Designing a minibinder for a VapC family toxin

The target is a type II toxin-antitoxin system VapC family toxin from Alphaproteobacteria.

Target sequence: MILLDSHSLIWWVNRHAELSLKALAAIEAEHPGGEILISALTAWEIPALAQSGRLGLRMEPSAWLARIGALAEVRFIPVDNAIALQAATLPAPAPGPMPACILAATARHFGCPLVTANARLHAYPHIRTIW

Starting binder: SAEEDDDETAAAWIFLLGRYPATLELLSKRDGRRRLRLKVLGRVLEQEVTSRVWRRVMAFLREAARTNPRNRRIYERYRGQ

Predicted structure:
């Protein structure tokens, strides 16, 4: 079981060279029978990246998310009250702004590593990270 | 720690080389570090690795060469590098 951030998901599905070798190995190790978790936060971040011109999205955002959800072992995780509370009460100092806190809380809630290139999340000692 | 990071890096290389058809290229060698290229799963990945990672990858390829002609060719090309 692993959690991906938005950039790790994008680089994985687009076969982009920015995805680290450790990240690729971790994702591929979840096939078969594993779980690849994606926060519902990504459902906001992908359209935002597309609008800024930093991501080429050639379909409706809802269609794109449906295609990602159809990928083997992929599971979307809502930001429910439990995860939101955990994000607000993370051990100090916080790993970054609210998006980083939500990812860290989701990883802690499921007891799984977070796949991320974000150096500030790597520096946070209360989660496991892969890059 | 740096040793733990190297052990995880080596394990990732070994996993991909052992599970999938792949090609490995040594691009450069400088100051005890090696720049490697891996072609696997329709991707081209480049990474600079330590001598510790390189030795573990080469030890894997030496063993895999007994049963895998692709890994044998890689091992024989880069043994002693």
């Amino acid at each position: 079981m692993i959690l991906l951030d938005s950039h790790s998901l994008i680089w994985w599905v687009n076969r982009h060279a920015e995805l680290s070798l450790k990240a690729l190995a971790a994702i591929e190790a979840e096939h078969p029978g594993g779980e690849i978790l994606i926060s519902a936060l990504t459902a906001w971040e992908i359209p935002a990246l597309a609008q800024s011109g930093r991501l080429g999205l050639r379909m409706e955002p809802s269609a794109w998310l449906a295609r990602i959800g159809a990928l083997a072992e992929v599971r979307f995780i809502p930001v429910d009250n439990a995860i939101a509370l955990q994000a607000a009460t993370l051990p100090a100092p916080a790993p970054g702004p609210m998006p980083a806190c939500i990812l860290a809380a989701t990883a802690r809630h499921f007891g799984c590593p977070l796949v991320t290139a974000n150096a500030r999340l790597h520096a946070y000692p209360h989660i496991r990270t892969i890059w | 720690s740096a040793e733990e990071d190297d052990d995880e890096t080596a394990a990732a290389w070994i996993f991909l080389l052992g599970r999938y058809p792949a090609t490995l290229e040594l691009l450069s060698k400088r100051d005890g570090r090696r720049r490697l290229r891996l072609k696997v799963l329709g991707r081209v990945l480049e990474q600079e690795v330590t001598s510790r990672v390189w030795r573990r990858v080469m030890a894997f390829l030496r063993e895999a060469a007994r049963t895998n002609p692709r890994n044998r060719r890689i091992y024989e090309r880069y043994r002693g590098q």

Every structure and every effect on binding described here is predicted by computation, not measured.

1. Is the D5E+R43Y variant predicted to weaken or strengthen association with the target? It weakens it greatly, leaving no reliable pose. In the template, the best design so far, binder Asp5 on the first helix grazes target Lys22. Arg43, on the third strand, hydrogen-bonds to the backbone of target Trp11 and Trp12, and losing that reach may be costly here.

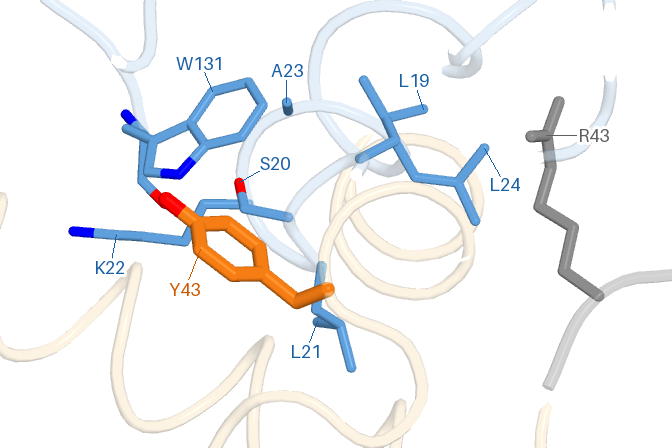
R43Y overlaid on the template pose near target Leu19, Leu21 and Leu24, with the old side chain gray, the new one orange and target residues blue. In every panel, a dashed line is a polar contact in that particular model; only those that persist from model to model count as bonds in the text.

2. What is the predicted effect of F15Y+L16M+L38V? Strongly negative, with no dependable placement. Binder Phe15 rests on target Ala25, Glu28 and Ala29, Leu16 on target Leu21, Leu24 and Ala25, and the second strand's Leu38 on target Leu21. Reshaping these together may spoil a largely nonpolar fit.

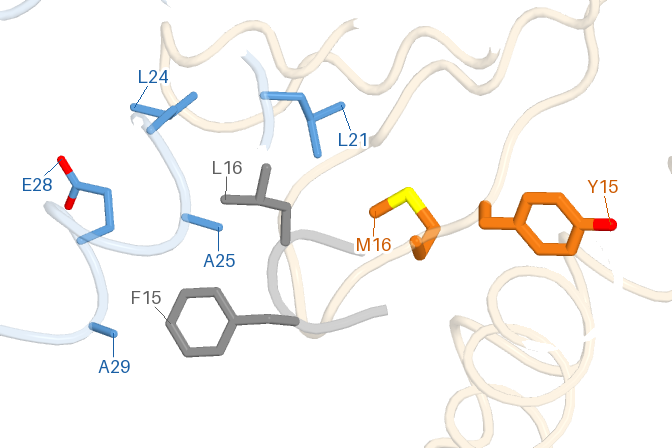
F15Y and L16M overlaid on the template pose by target Leu21, Ala25 and Glu28.

3. Does E8V+V44K+Q47D come out better, worse or tied in the prediction? Far worse, and its position is uncertain. Valine cannot keep binder Glu8's salt bridge to target Lys22. The other swaps put charges on the third strand, where the binder only brushes nonpolar target Ala17 and Leu21.

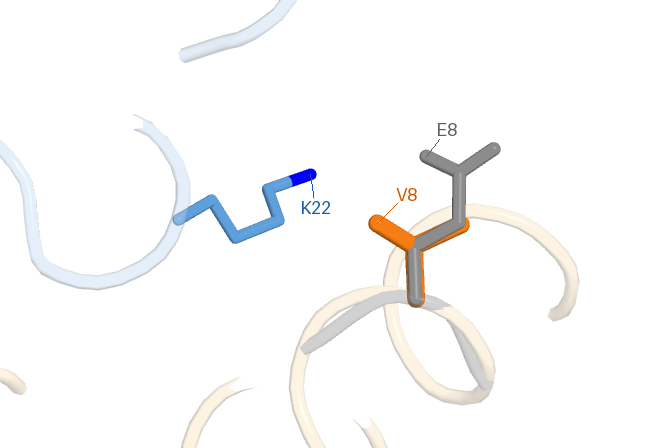
E8V overlaid on the template pose beside target Lys22.

4. Does Y20R+L45Y weaken or strengthen the modelled association? It weakens it sharply, and no convincing complex emerges. Binder Tyr20, in a loop, lies against target Glu28 and hydrogen-bonds to it, while Leu45 touches target Ala17 and Leu21. Arginine could pair with glutamate but lacks the ring, and tyrosine may be too bulky at 45.

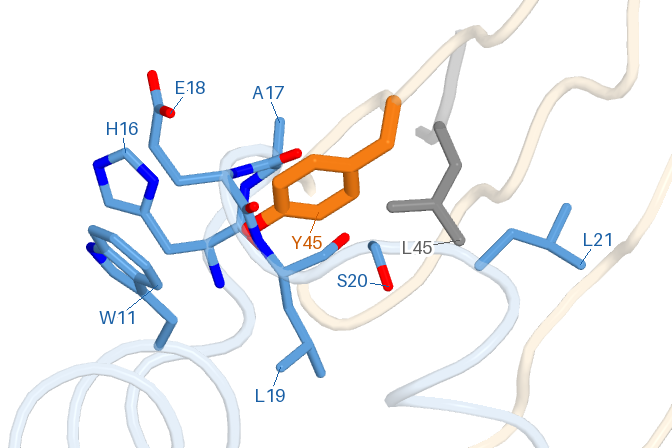
L45Y overlaid on the template pose near target Ala17, Leu19 and Leu21.

5. What does W13L+R19A do to predicted binding? It harms it badly, leaving the pose unresolved. Binder Trp13 covers target Leu21, and Arg19 hydrogen-bonds to the backbone of target Glu28 and His31. Leucine keeps a nonpolar side chain, whereas alanine cannot make those bonds, so R19A is the likelier culprit.

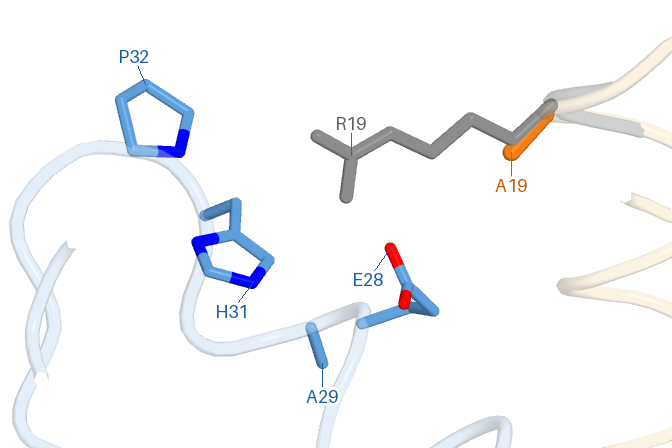
R19A overlaid on the template pose near target Glu28 and His31.

6. Is D5E+G42P predicted to be better, worse or tied? Much worse, without a trustworthy pose. Binder Asp5 and Gly42 only skim target Lys22 and Arg15, respectively, so contacts explain little. Proline may forbid a backbone shape that the glycine's loop needs.

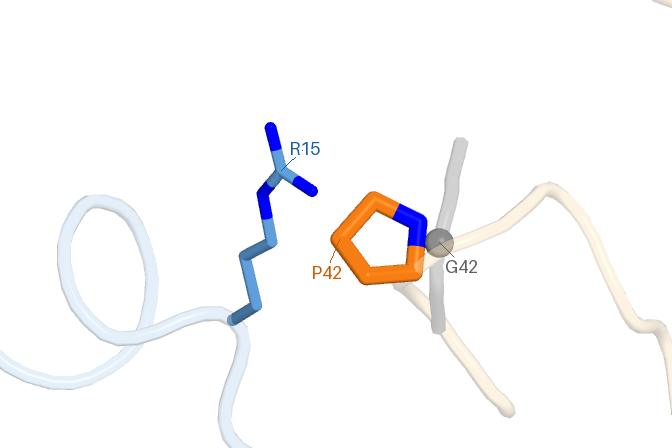
G42P overlaid on the template pose beside target Arg15.

7. Is L41I+R43F expected to loosen or tighten the association? It loosens it greatly, and the binder finds no clear seat. Binder Leu41, in a loop, leans on target Glu28, and isoleucine's branching may alter that fit. Phenylalanine also gives up binder Arg43's hydrogen bonds. Either swap, or both, could be responsible.

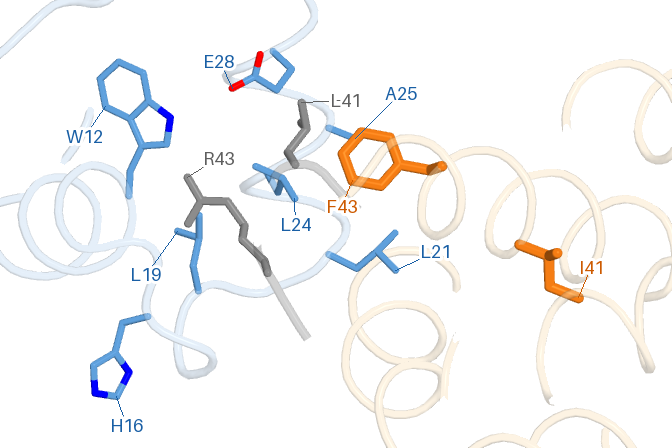
L41I and R43F overlaid on the template pose near target Trp12, Leu24 and Glu28.

8. What is the predicted effect of W13F+F15A? Positive, and this variant becomes the template. Binder Phe13 still meets target Leu21, while Ala15 gives up target Ala25, Glu28 and Ala29. Binder Leu16 and Leu38 also ease off target Leu21, and Leu45 off target Ala17. These losses do not explain the gain, though the smaller ring at 13 may fit more comfortably.

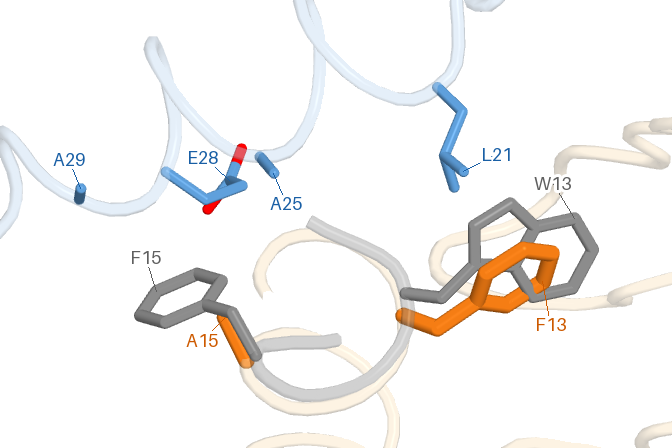
W13F and F15A with target Leu21, Ala25, Glu28 and Ala29.

9. Better, worse or tied: how does L38M+G42I+L45I fare in the prediction? Far worse, with no credible docking. Binder Leu45 contacts target Leu21, while Leu38 only grazes it and Gly42 grazes target Arg15. Both replacements for the glycine have now appeared in large setbacks, hinting that the loop needs its flexibility, though neither came alone.

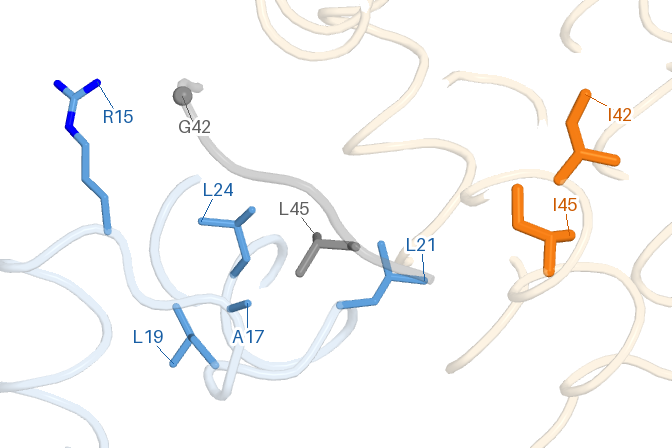
G42I and L45I overlaid on the template pose near target Arg15, Ala17 and Leu21.

10. Does A15F+D31G weaken or strengthen predicted association? It does neither appreciably, so the template stays. Binder Phe15 regains target Ala25, Glu28 and Ala29, while loop position 31 makes no lasting contact before or after. Unless D31G masks an effect, the ring at 15 is dispensable, which points to W13F as the source of the earlier gain.

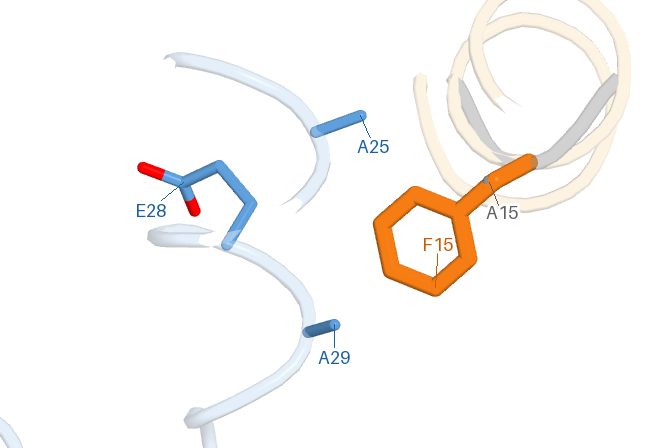
A15F with target Ala25, Glu28 and Ala29.

11. How does F13Y+R19I+L45T affect modelled binding? Very negatively, and the pose becomes unreliable. Binder Phe13 and Leu45 both touch target Leu21, and their replacements bring hydroxyls to that oily side chain. Isoleucine also cannot supply binder Arg19's bonds to the target backbone.

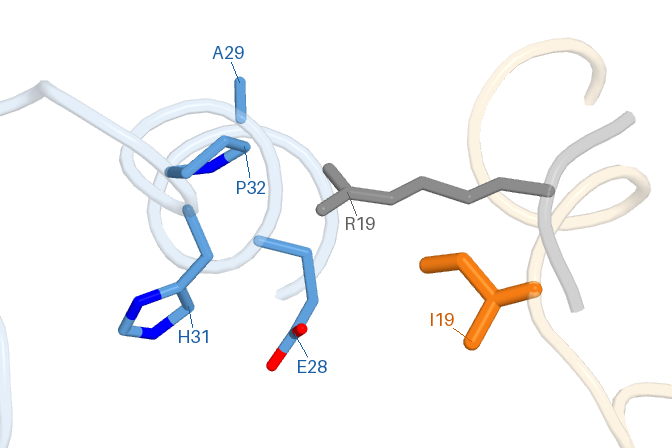
R19I overlaid on the template pose near target Glu28 and His31.

12. Is A12W+F13W better, worse or tied in the prediction? Much worse, with no settled arrangement. Binder Ala12 sits close against target Leu21 and Lys22, and Phe13 against Leu21. The starting design docks with Trp13, so crowding by the new tryptophan at 12 is the more plausible cause.

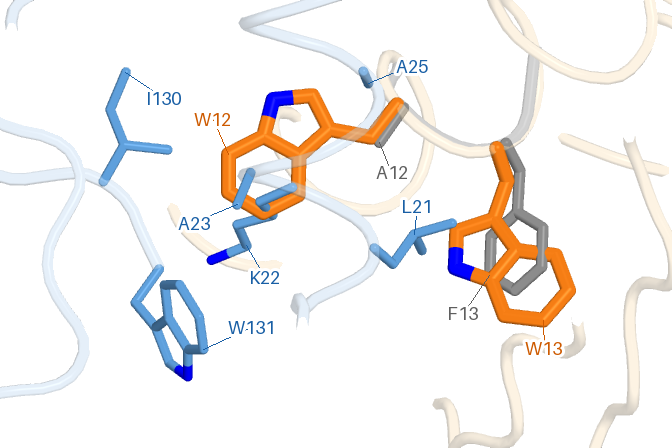
A12W and F13W overlaid on the template pose near target Leu21, Lys22 and Ala25.

13. Is R43Y+Q47F predicted to weaken or strengthen the association? It strengthens it, giving a new template. Binder Tyr43 drops the hydrogen bond to target Trp11, keeps the one to Trp12's backbone, and lies against target Arg15, Leu19 and Leu24. Binder Phe47 settles onto target Leu21, which glutamine only brushed. The backbone of binder Leu41 now bonds to target Arg15, and Leu45 regains target Ala17. R43Y also belongs to the first variant, so its value probably depends on the accompanying residues.

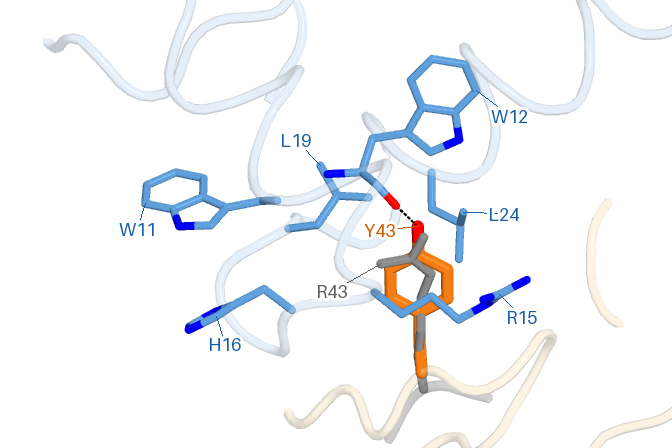
R43Y with target Trp11, Trp12, Arg15, Leu19 and Leu24.

14. What is the predicted effect of L41Q+F47L? Negative, so neither swap is kept. Binder Gln41 retains the backbone bond to target Arg15 but loses its contact with target Glu28, which binder Leu16 now touches. Binder Leu47 still reaches target Leu21. A more polar loop residue and a smaller strand residue may both reduce nonpolar burial.

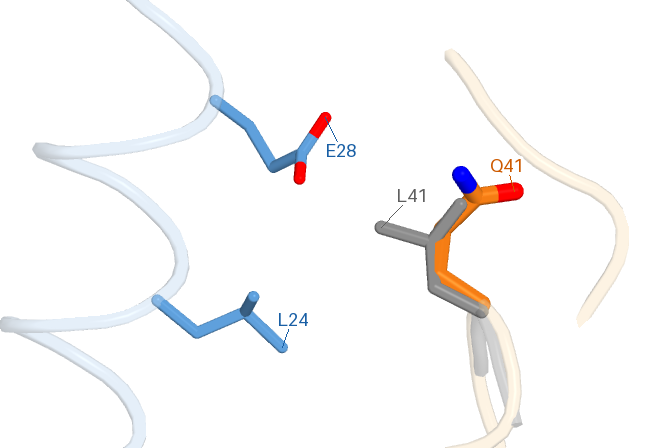
L41Q with target Leu24 and Glu28.

15. Does D5E+F13L+Y43F come out better, worse or tied in the prediction? Better, and it replaces the template. The longer binder Glu5 forms a salt bridge with target Lys22, Leu13 stays on target Leu21, and Leu16 adds target Glu28. Binder Phe43 trades its hydrogen bond for direct contact with target Trp12, keeping Arg15, Leu19 and Leu24. No swap can take sole credit, and each of these residues has also appeared in a large setback, so context seems to matter.

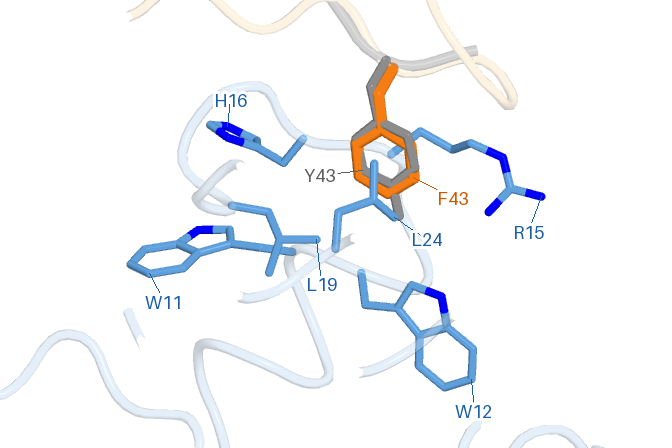
Y43F with target Trp12, Arg15, Leu19 and Leu24.

16. Does E8D+L16P+F47S weaken or strengthen the computed association? It weakens it severely, and the placement is in doubt. Proline probably disrupts the binder's helix where Leu16 meets target Leu24, Ala25 and Glu28. Aspartate shortens binder Glu8's reach toward target Lys22, and serine removes a ring from target Leu21.

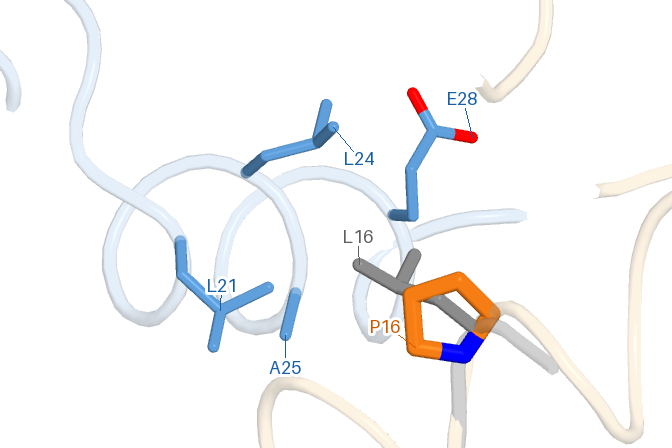
L16P overlaid on the template pose near target Leu24, Ala25 and Glu28.

17. What is the expected effect of L16K+Y20W+L41V? Strongly negative, with no believable pose. Binder Leu16, Tyr20 and Leu41 all touch target Glu28. Lysine could pair with it but also brings charge to target Leu24 and Ala25, while tryptophan lacks tyrosine's hydroxyl and valine shortens the loop's side chain.

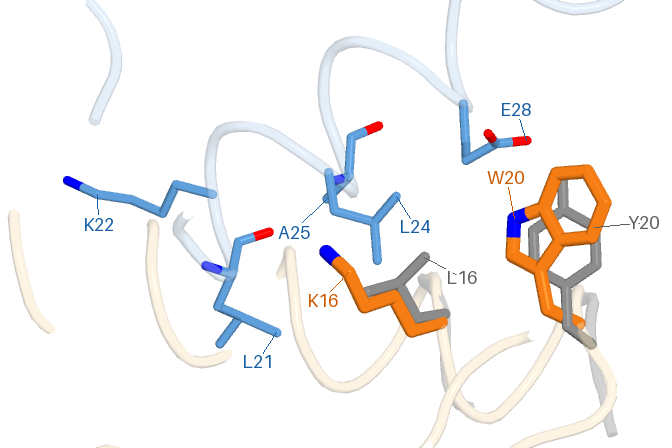
L16K and Y20W overlaid on the template pose near target Leu24, Ala25 and Glu28.

The best design is variant 15, which carries D5E+W13L+F15A+R43F+Q47F relative to the start. It is predicted to be far better than the starting binder, with a confidently modelled interface.

Final binder: SAEEEDDETAAALIALLGRYPATLELLSKRDGRRRLRLKVLGFVLEFEVTSRVWRRVMAFLREAARTNPRNRRIYERYRGQ

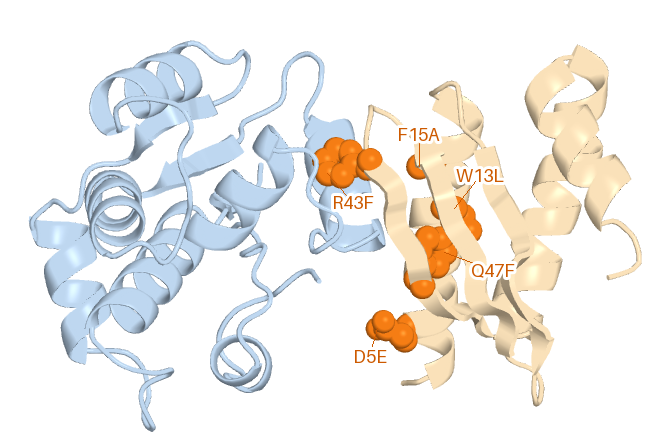
The final complex, with the target pale blue, the binder pale orange and side chains that differ from the start as orange spheres.

The predictions favor nonpolar cover for the target's central patch. Binder Ala12, Leu13 and Phe47 surround target Leu21, Leu16 rests on target Leu24 and Ala25, and Leu45 meets target Ala17. An aromatic ring at binder position 43 suits target Trp12, Arg15, Leu19 and Leu24, though it appears in gains only alongside Phe47 and the changes at 13 and 15. Position 15 can be small.

Around this patch, they favor binder glutamates at 5 and 8 for target Lys22, Arg19 for the backbone of target Glu28 and His31, and Tyr20 and Leu41 against target Glu28. They argue against bulk at binder position 12, proline or charge at 16, polar residues facing target Leu21, and replacing binder Arg19 or Gly42. Because the swaps always come in groups, these preferences remain inferences.